Scientist: A phenylalanine sits on a target loop just ahead of a strand rich in isoleucine and valine. That is our site, on a Rieske 2Fe-2S domain-containing protein from Flavobacteriales.

The target sequence is: MKHEDLDWIAFSPETQAELARHSEEGFMIIVQQKRVGDIVLTYHNDRWHAMKNRCPHQGFSFVGGRITPAGEIECPIHKYRFNLNDGKEKSQTCPSVPIYPIREEEGRYEIGIKKSIWSFLRF

The starting binder, a nanobody, is: QVQLVESGGGLVQAGGSLRLSCAASGRTSTIVYMGWFRQAPGKEREFVAAILWSTGNTYYADSVKGRFTISRDNAKNTVYLQMNSLKPEDTAVYYCAATNPYRDPRIESYWGYWGQGTQVTVSS

Predicted complex (target, then binder):
């Protein structure tokens, strides 16, 4: 299991309530995460997806963009498309956007964030 | 947690202008929309205008289109409502609001943060 490389961090109670309330295609919210900054959460194909809320092209927010049927987030400003699973841009003209895995644990959503080099050295 | 503080309300004659301001503080990077609702005496609160923070796209109630302009100052986390050609029926308490979900901004129940309101009175 790849979980040994990740810290699993629960979202705040307020975020949990929003995720429970809104399970529909293309829904988006912004979450501040202490270790990685602003993240956009979106719902596609019965799963929550998390990515850095900063388009690699010119740093714009993804909020207001659409989710394509092929599972891509489209930046609302310049329409670059990034795969929700691996963050790769379709034409490979932009760097990838960081993607964070999401799991549901005992009715709560958690985000997976790579362990710091400091945490890694403790093993 | 987002806190909103309105200012700029007052008494104005019909045909006049007024500018409302609303400053946001707290976890402002999670704001998706900021906007304005209003409530006239004896009426339900109604949508007035909204701005999508990421793109600057604006949305207006039909009753205010062409007369009101919503704008923002990103550095100050502040939204403005410029109200021109005011009519007596614009008399209301104006509420600044903010929301995180990216949804239809005209739907009041999607808005989670509210200011205390500022009175606008338009005399004939």
């Amino acid at each position: 299991m790849k979980h040994e490389d990740l810290d699993w961090i629960a979202f705040s109670p307020e975020t949990q309530a929003e995720l429970a309330r809104h399970s529909e295609e293309g829904f988006m919210i912004i979450v501040q995460q202490k270790r990685v900054g602003d993240i956009v959460l979106t719902y596609h194909n019965d799963r929550w997806h998390a990515m850095k809320n900063r388009c690699p092209h010119q740093g714009f927010s993804f909020v207001g963009g659409r989710i394509t049927p092929a599972g891509e987030i489209e930046c609302p400003i310049h329409k670059y498309r990034f795969n929700l699973n691996d963050g790769k841009e379709k034409s490979q003209t932009c760097p990838s956007v960081p993607i964070y895995p999401i799991r549901e644990e005992e009715g709560r959503y958690e985000i997976g964030i790579k362990k710091s080099i400091w945490s890694f050295l403790r093993f | 947690q987002v806190q909103l503080v309105e200012s700029g309300g007052g008494l104005v004659q019909a045909g006049g202008s007024l500018r409302l301001s609303c400053a946001a503080s707290g976890r402002t990077s999670t704001i998706v929309y900021m906007g304005w609702f209003r409530q006239a005496p004896g009426k339900e609160r109604e949508f007035v205008a909204a701005i999508l923070w990421s793109t600057g796209n604006t949305y207006y109630a039909d009753s205010v289109k062409g007369r009101f302009t919503i704008s923002r100052d990103n550095a100050k986390n502040t939204v403005y409502l410029q109200m021109n050609s005011l009519k007596p029926e614009d008399t209301a308490v104006y509420y600044c609001a903010a929301t995180n979900p990216y949804r239809d901004p005209r739907i009041e129940s999607y808005w989670g943060y509210w200011g205390q309101g500022t009175q606008v009175t338009v005399s004939s």

Colleague: The structures and effects we discuss are unverified predictions from a model. Numbering runs sequentially along each chain, with no antibody scheme.

Scientist: Take binder threonine 30 to serine with glycine 112 to alanine. In CDR1, Thr30 rests on the target's Ile30 and Gln32; Gly112, in CDR3, has no steady contact. How does this compare with the start?

Colleague: It falls far short in predicted affinity, and no reliable pose emerges. Losing threonine's methyl or glycine's flexibility could each be responsible.

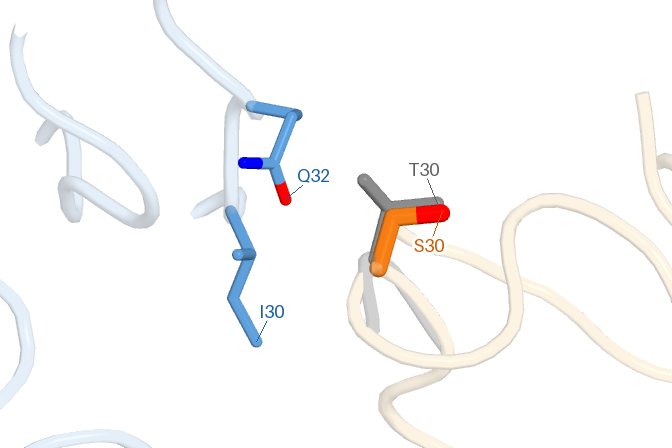
Threonine 30 to serine beside target Ile30 and Gln32, with the old side chain gray, the new one orange and the target blue. Only one of the repeated predictions is pictured each time, with dashes for its possible hydrogen bonds; some don't hold up in repeat predictions, and the text doesn't count them.

Scientist: Would you keep serine 29 to lysine with proline 101 to histidine? Ser29 hydrogen-bonds to the target's Gln32 and Asp38, and Pro101 lies against its Phe27 and Ile29.

Colleague: Drop them; predicted binding suffers greatly, and the binder's placement is uncertain. Lysine may be too long, or histidine too polar for that greasy patch.

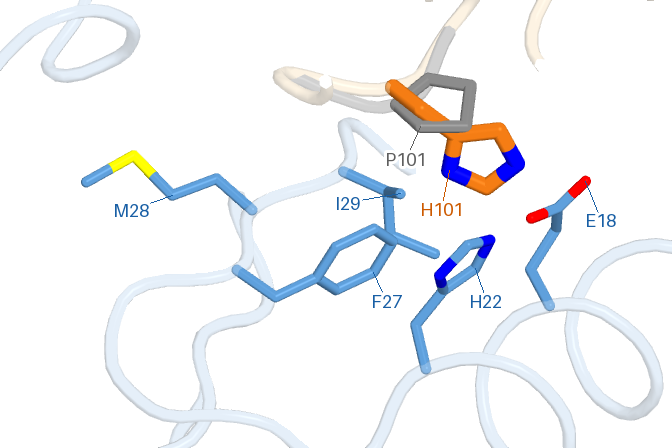
Proline 101 to histidine, overlaid on the earlier pose, near target Phe27, Met28 and Ile29.

Scientist: Would serine 109 to arginine be expected to raise or lower binding? This CDR3 serine grazes the target's Arg21.

Colleague: It is predicted to raise it, so it carries forward. Arg109 finds no steady partner and Pro101 loses the target's Ile29, so the contacts don't explain the gain.

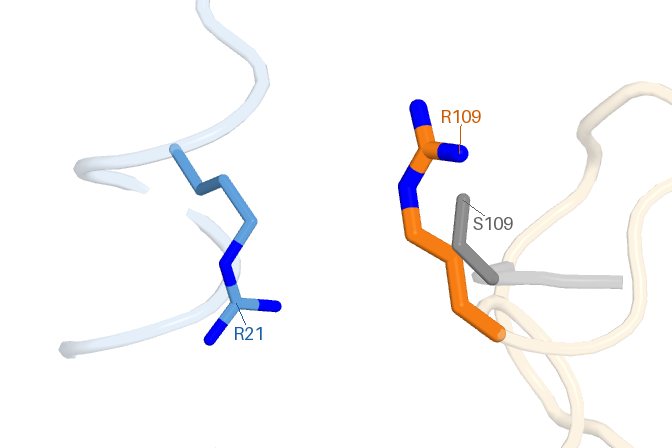
Serine 109 to arginine near target Arg21.

Scientist: How does arginine 27 to tyrosine with proline 101 to isoleucine compare? Binder Arg27 now only brushes the target's Gln32, and Pro101 touches its Phe27.

Colleague: It far outperforms the best design so far in predicted affinity, and both stay. Tyr27 lies against the target's Gln32, Ile101 reaches its Glu18 and Ile29, and Asn100 gains a backbone-to-backbone hydrogen bond with its Ile30. Replacing proline may help the loop settle along the strand, but the mutations share the credit.

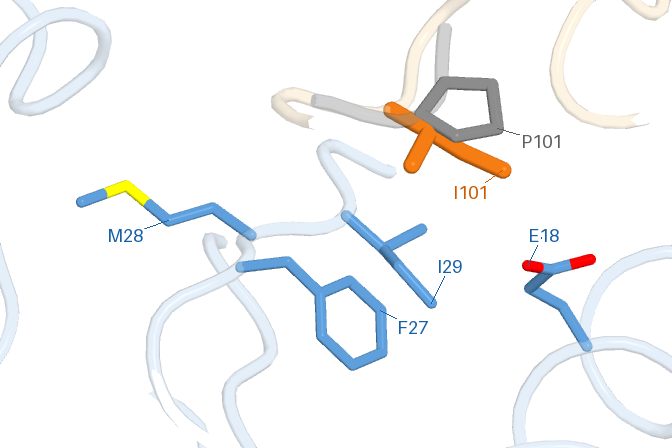
Proline 101 to isoleucine among target Glu18, Phe27, Met28 and Ile29.

Scientist: Would you keep tyrosine 27 to proline, asparagine 100 to phenylalanine and arginine 109 to glutamate? They contact the target's Gln32, Ile30 backbone and like-charged Arg21, respectively.

Colleague: Drop them; modelled binding is far worse, with no dependable pose. Glutamate should suit the target's Arg21, but losing the tyrosine ring or asparagine's amide may outweigh that.

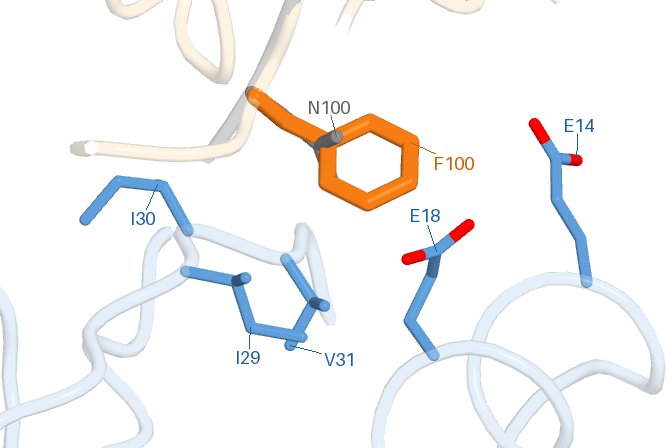
Asparagine 100 to phenylalanine beside target Ile29, Ile30 and Val31.

Scientist: Which way would tyrosine 27 to serine with tyrosine 102 to histidine move predicted binding? The first touches the target's Gln32; the second bonds backbone to backbone with its Met28 and covers Met28, Val63 and Gly64.

Colleague: Sharply down, most likely, and the model cannot place the binder with confidence. Both shrink an aromatic side chain, so lost packing at either is plausible.

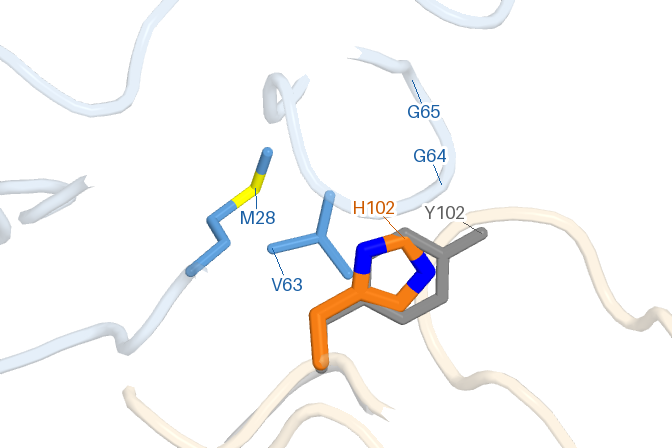
Tyrosine 102 to histidine near target Met28, Val63, Gly64 and Gly65.

Scientist: How about threonine 55 to histidine, arginine 103 to lysine and arginine 109 to tyrosine? Thr55, in CDR2, skims the target's Gly64. Arg103 touches its Phe27 and forms a salt bridge with its Glu24, and Arg109 meets its Arg21.

Colleague: That falls short in predicted affinity. Tyr109 hydrogen-bonds to the target's Arg21, but His55 makes only glancing contacts, Lys103 loses the salt bridge, and Ser54 lets go of the target's Val63. Those losses may outweigh the new bonds.

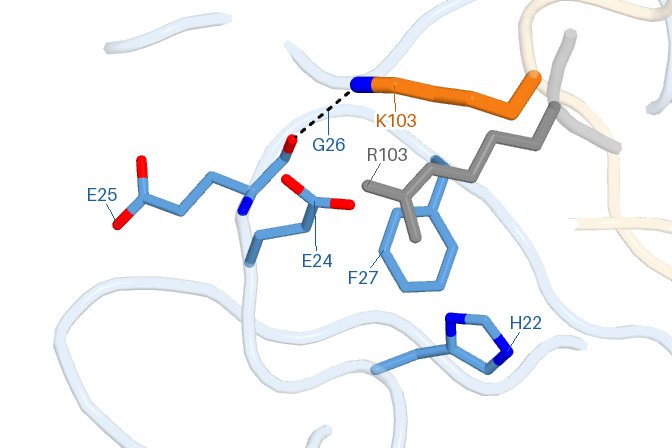
Arginine 103 to lysine near target His22, Glu24 and Phe27.

Scientist: Keep or drop isoleucine 107 to valine? This CDR3 residue has no lasting target contact.

Colleague: Keep it; predicted binding improves. Valine has none either, so any effect is presumably indirect, perhaps through loop shape.

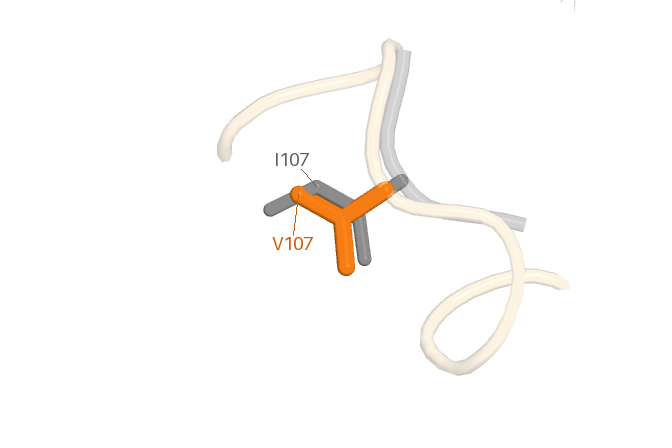
Isoleucine 107 to valine, with no target residue close enough to draw.

Scientist: Would tryptophan 53 to methionine, threonine 55 to methionine and tyrosine 110 to lysine be expected to raise or lower binding? Trp53 has no steady contact, Thr55 skims the target's Gly64, and Tyr110 leans on its His22.

Colleague: They are predicted to raise it, and all three carry forward. Met55 reaches the target's Pro76 and Ile77, Lys110 grazes its Glu18 and Arg21, and Met53 remains without a partner. Tyr102 gains a hydrogen bond to the target's Gly65 backbone. Methionine's nonpolar reach may help, though no mutation is isolated.

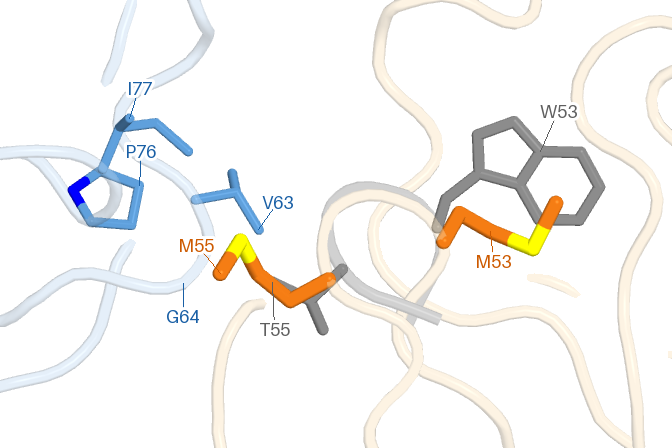
Threonine 55 to methionine and tryptophan 53 to methionine, with target Val63, Gly64, Pro76 and Ile77.

Scientist: How does isoleucine 101 to methionine compare? Ile101 sits against the target's Glu18, Phe27 and Ile29.

Colleague: It falls short in predicted affinity. Methionine touches the same residues, while Tyr102 loses its bond to the target's Gly65. A more flexible side chain may brace the loop less well.

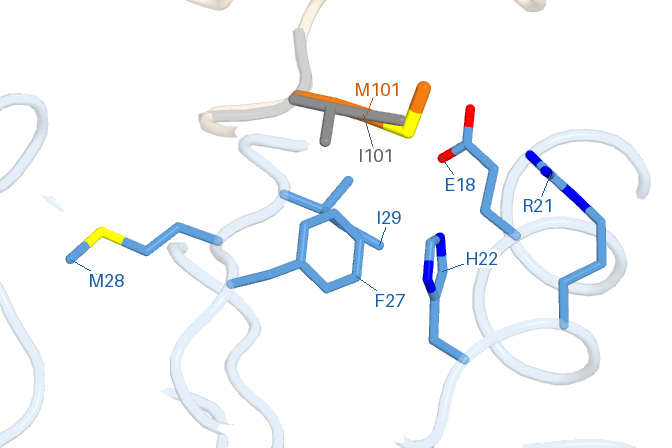
Isoleucine 101 to methionine among target Glu18, Phe27 and Ile29.

Scientist: Would you keep isoleucine 101 to leucine, in that same patch?

Colleague: Drop it; computed binding suffers. The same contacts remain and Tyr102 loses the same bond, though binder Glu108 gains a salt bridge with the target's Arg21. Isoleucine branches next to the backbone, unlike leucine or methionine, which may favor an extended loop.

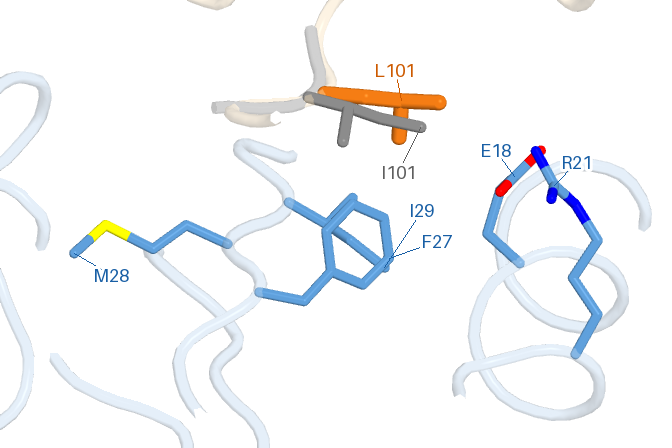
Isoleucine 101 to leucine among target Glu18, Phe27 and Ile29.

Scientist: What would asparagine 100 to phenylalanine do alone? Asn100 bonds to the target's Ile30 backbone through both its own backbone and its side chain.

Colleague: It is predicted to lower binding greatly. The backbone pairing survives, but the ring cannot replace the amide's hydrogen bond, a probable cause.

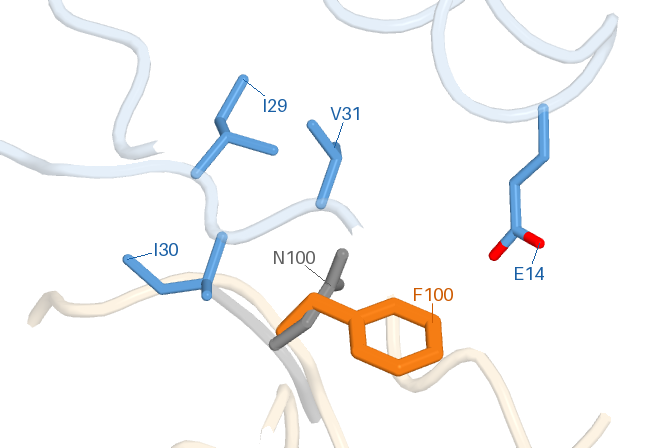
Asparagine 100 to phenylalanine alone, beside target Ile29, Ile30 and Val31.

Scientist: How does tyrosine 102 to phenylalanine compare? Tyr102 covers the target's Met28, Val63 and Gly64, and its hydroxyl bonds to the target's Gly65.

Colleague: It closely matches the best design so far in predicted affinity, so tyrosine stays. Packing and backbone pairing persist without the hydroxyl's bond. That bond seems dispensable, so losing it probably doesn't explain the results at binder position 101.

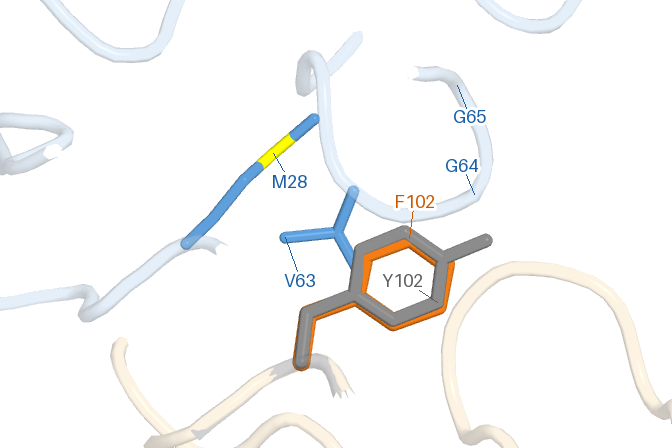
Tyrosine 102 to phenylalanine against target Met28, Val63, Gly64 and Gly65.

Scientist: Keep or drop tyrosine 102 to tryptophan, against those same residues?

Colleague: Drop it; predicted binding suffers badly. Tryptophan retains tyrosine's contacts, but Ser54 loses its hydrogen bond to the target's Val63, and Met55 loses the target's Ile77. The larger ring may push CDR2 aside.

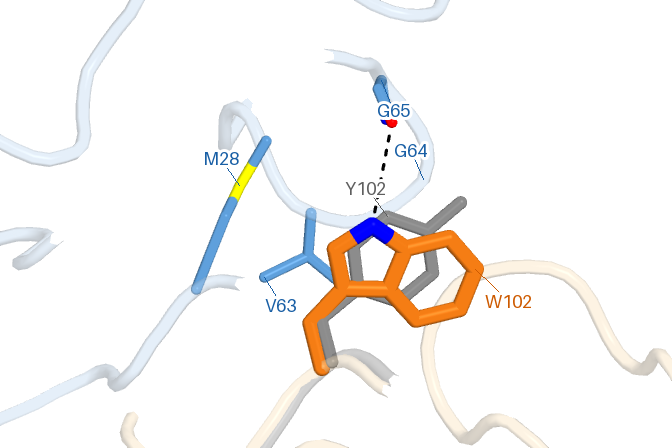
Tyrosine 102 to tryptophan against target Met28, Val63, Gly64 and Gly65.

Scientist: Would asparagine 100 to tyrosine, replacing the amide bonded to the target's Ile30, be expected to raise or lower binding?

Colleague: It is predicted to lower it. Tyrosine keeps the backbone pairing and leans on the target's Ile29, perhaps softening the loss compared with phenylalanine, but the side-chain bond is again missing.

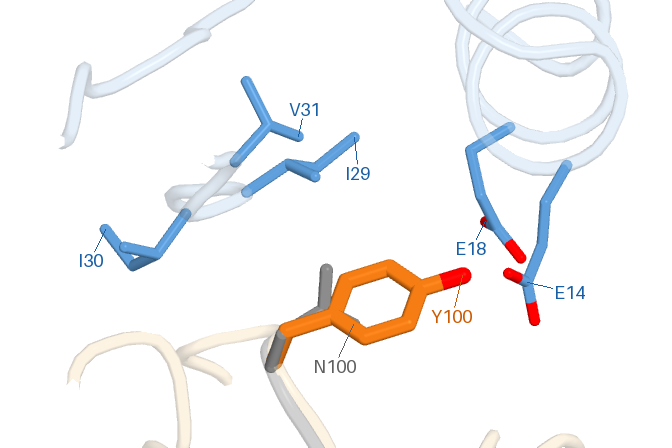
Asparagine 100 to tyrosine beside target Ile29, Ile30 and Val31.

Scientist: How does methionine 55 to isoleucine compare? Met55 rests on the target's Pro76 and Ile77.

Colleague: Predicted affinity is about the same, so methionine stays. Ile55 settles on the target's Gly64 instead, and Ser54 packs against its Val63. One set of contacts may offset the other.

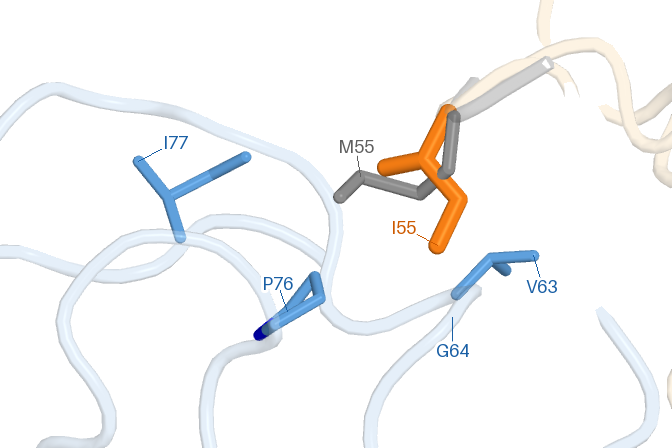
Methionine 55 to isoleucine near target Val63, Gly64, Pro76 and Ile77.

Scientist: Would you keep leucine 52 to phenylalanine with arginine 103 to alanine? Leu52 brushes the target's Val63 and Gly64, and Arg103 lies against its Phe27.

Colleague: Drop them; modelled binding is far worse. Phe52 presses on those same two residues, and Ala103 still touches the target's Phe27. Arg109 and Lys110 gain polar contacts, but Tyr27 loses the target's Asp38 and Val32 loses its Ile30. Added bulk or the missing arginine could have shifted the binder.

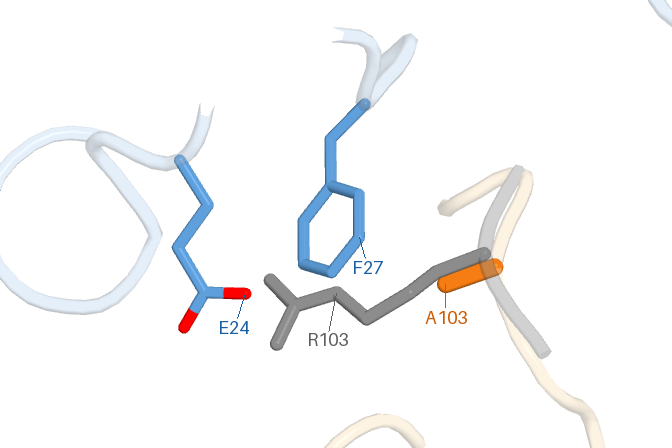
Arginine 103 to alanine near target Glu24 and Phe27.

Scientist: Which design is best overall?

Colleague: The one combining Tyr27, Met53, Met55, Ile101, Val107, Arg109 and Lys110. It is predicted to bind far better than the start, with a confidently modelled interface.

Its sequence is: QVQLVESGGGLVQAGGSLRLSCAASGYTSTIVYMGWFRQAPGKEREFVAAILMSMGNTYYADSVKGRFTISRDNAKNTVYLQMNSLKPEDTAVYYCAATNIYRDPRVERKWGYWGQGTQVTVSS

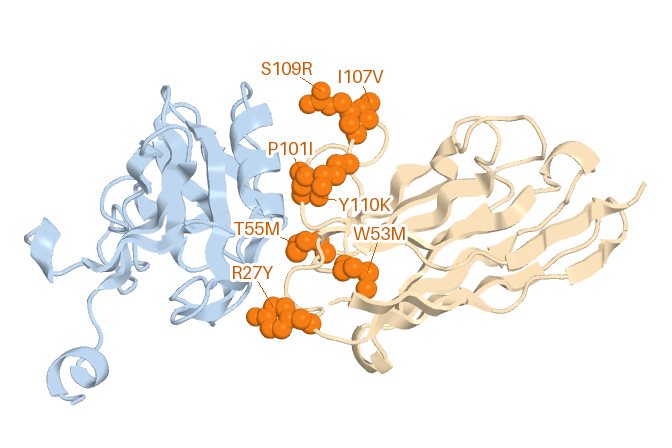
The final complex, with the target pale blue, the binder pale orange and the changed side chains as orange spheres.

Scientist: So what does this target want from a binder?

Colleague: The predictions favor CDR3 pairing with the backbone of the target's Met28 and Ile30. That means asparagine's amide at binder position 100, isoleucine at 101 against the target's Phe27 and Ile29, and tyrosine or phenylalanine at 102 over its Met28 and Val63.

Around that core, they favor Ser54 bonding to the target's Val63, methionine or isoleucine at binder position 55, and Arg103 beside the target's Phe27. In CDR1, Tyr27, Ser29, Thr30 and Val32 together cover the target's Ile30, Gln32 and Asp38. Support for these outer residues comes largely from contacts and combined mutations.

They disfavor aromatic rings at binder position 100, leucine or methionine at 101, and tryptophan at 102. Extra polar contacts around the target's Arg21 do not ensure better predicted binding.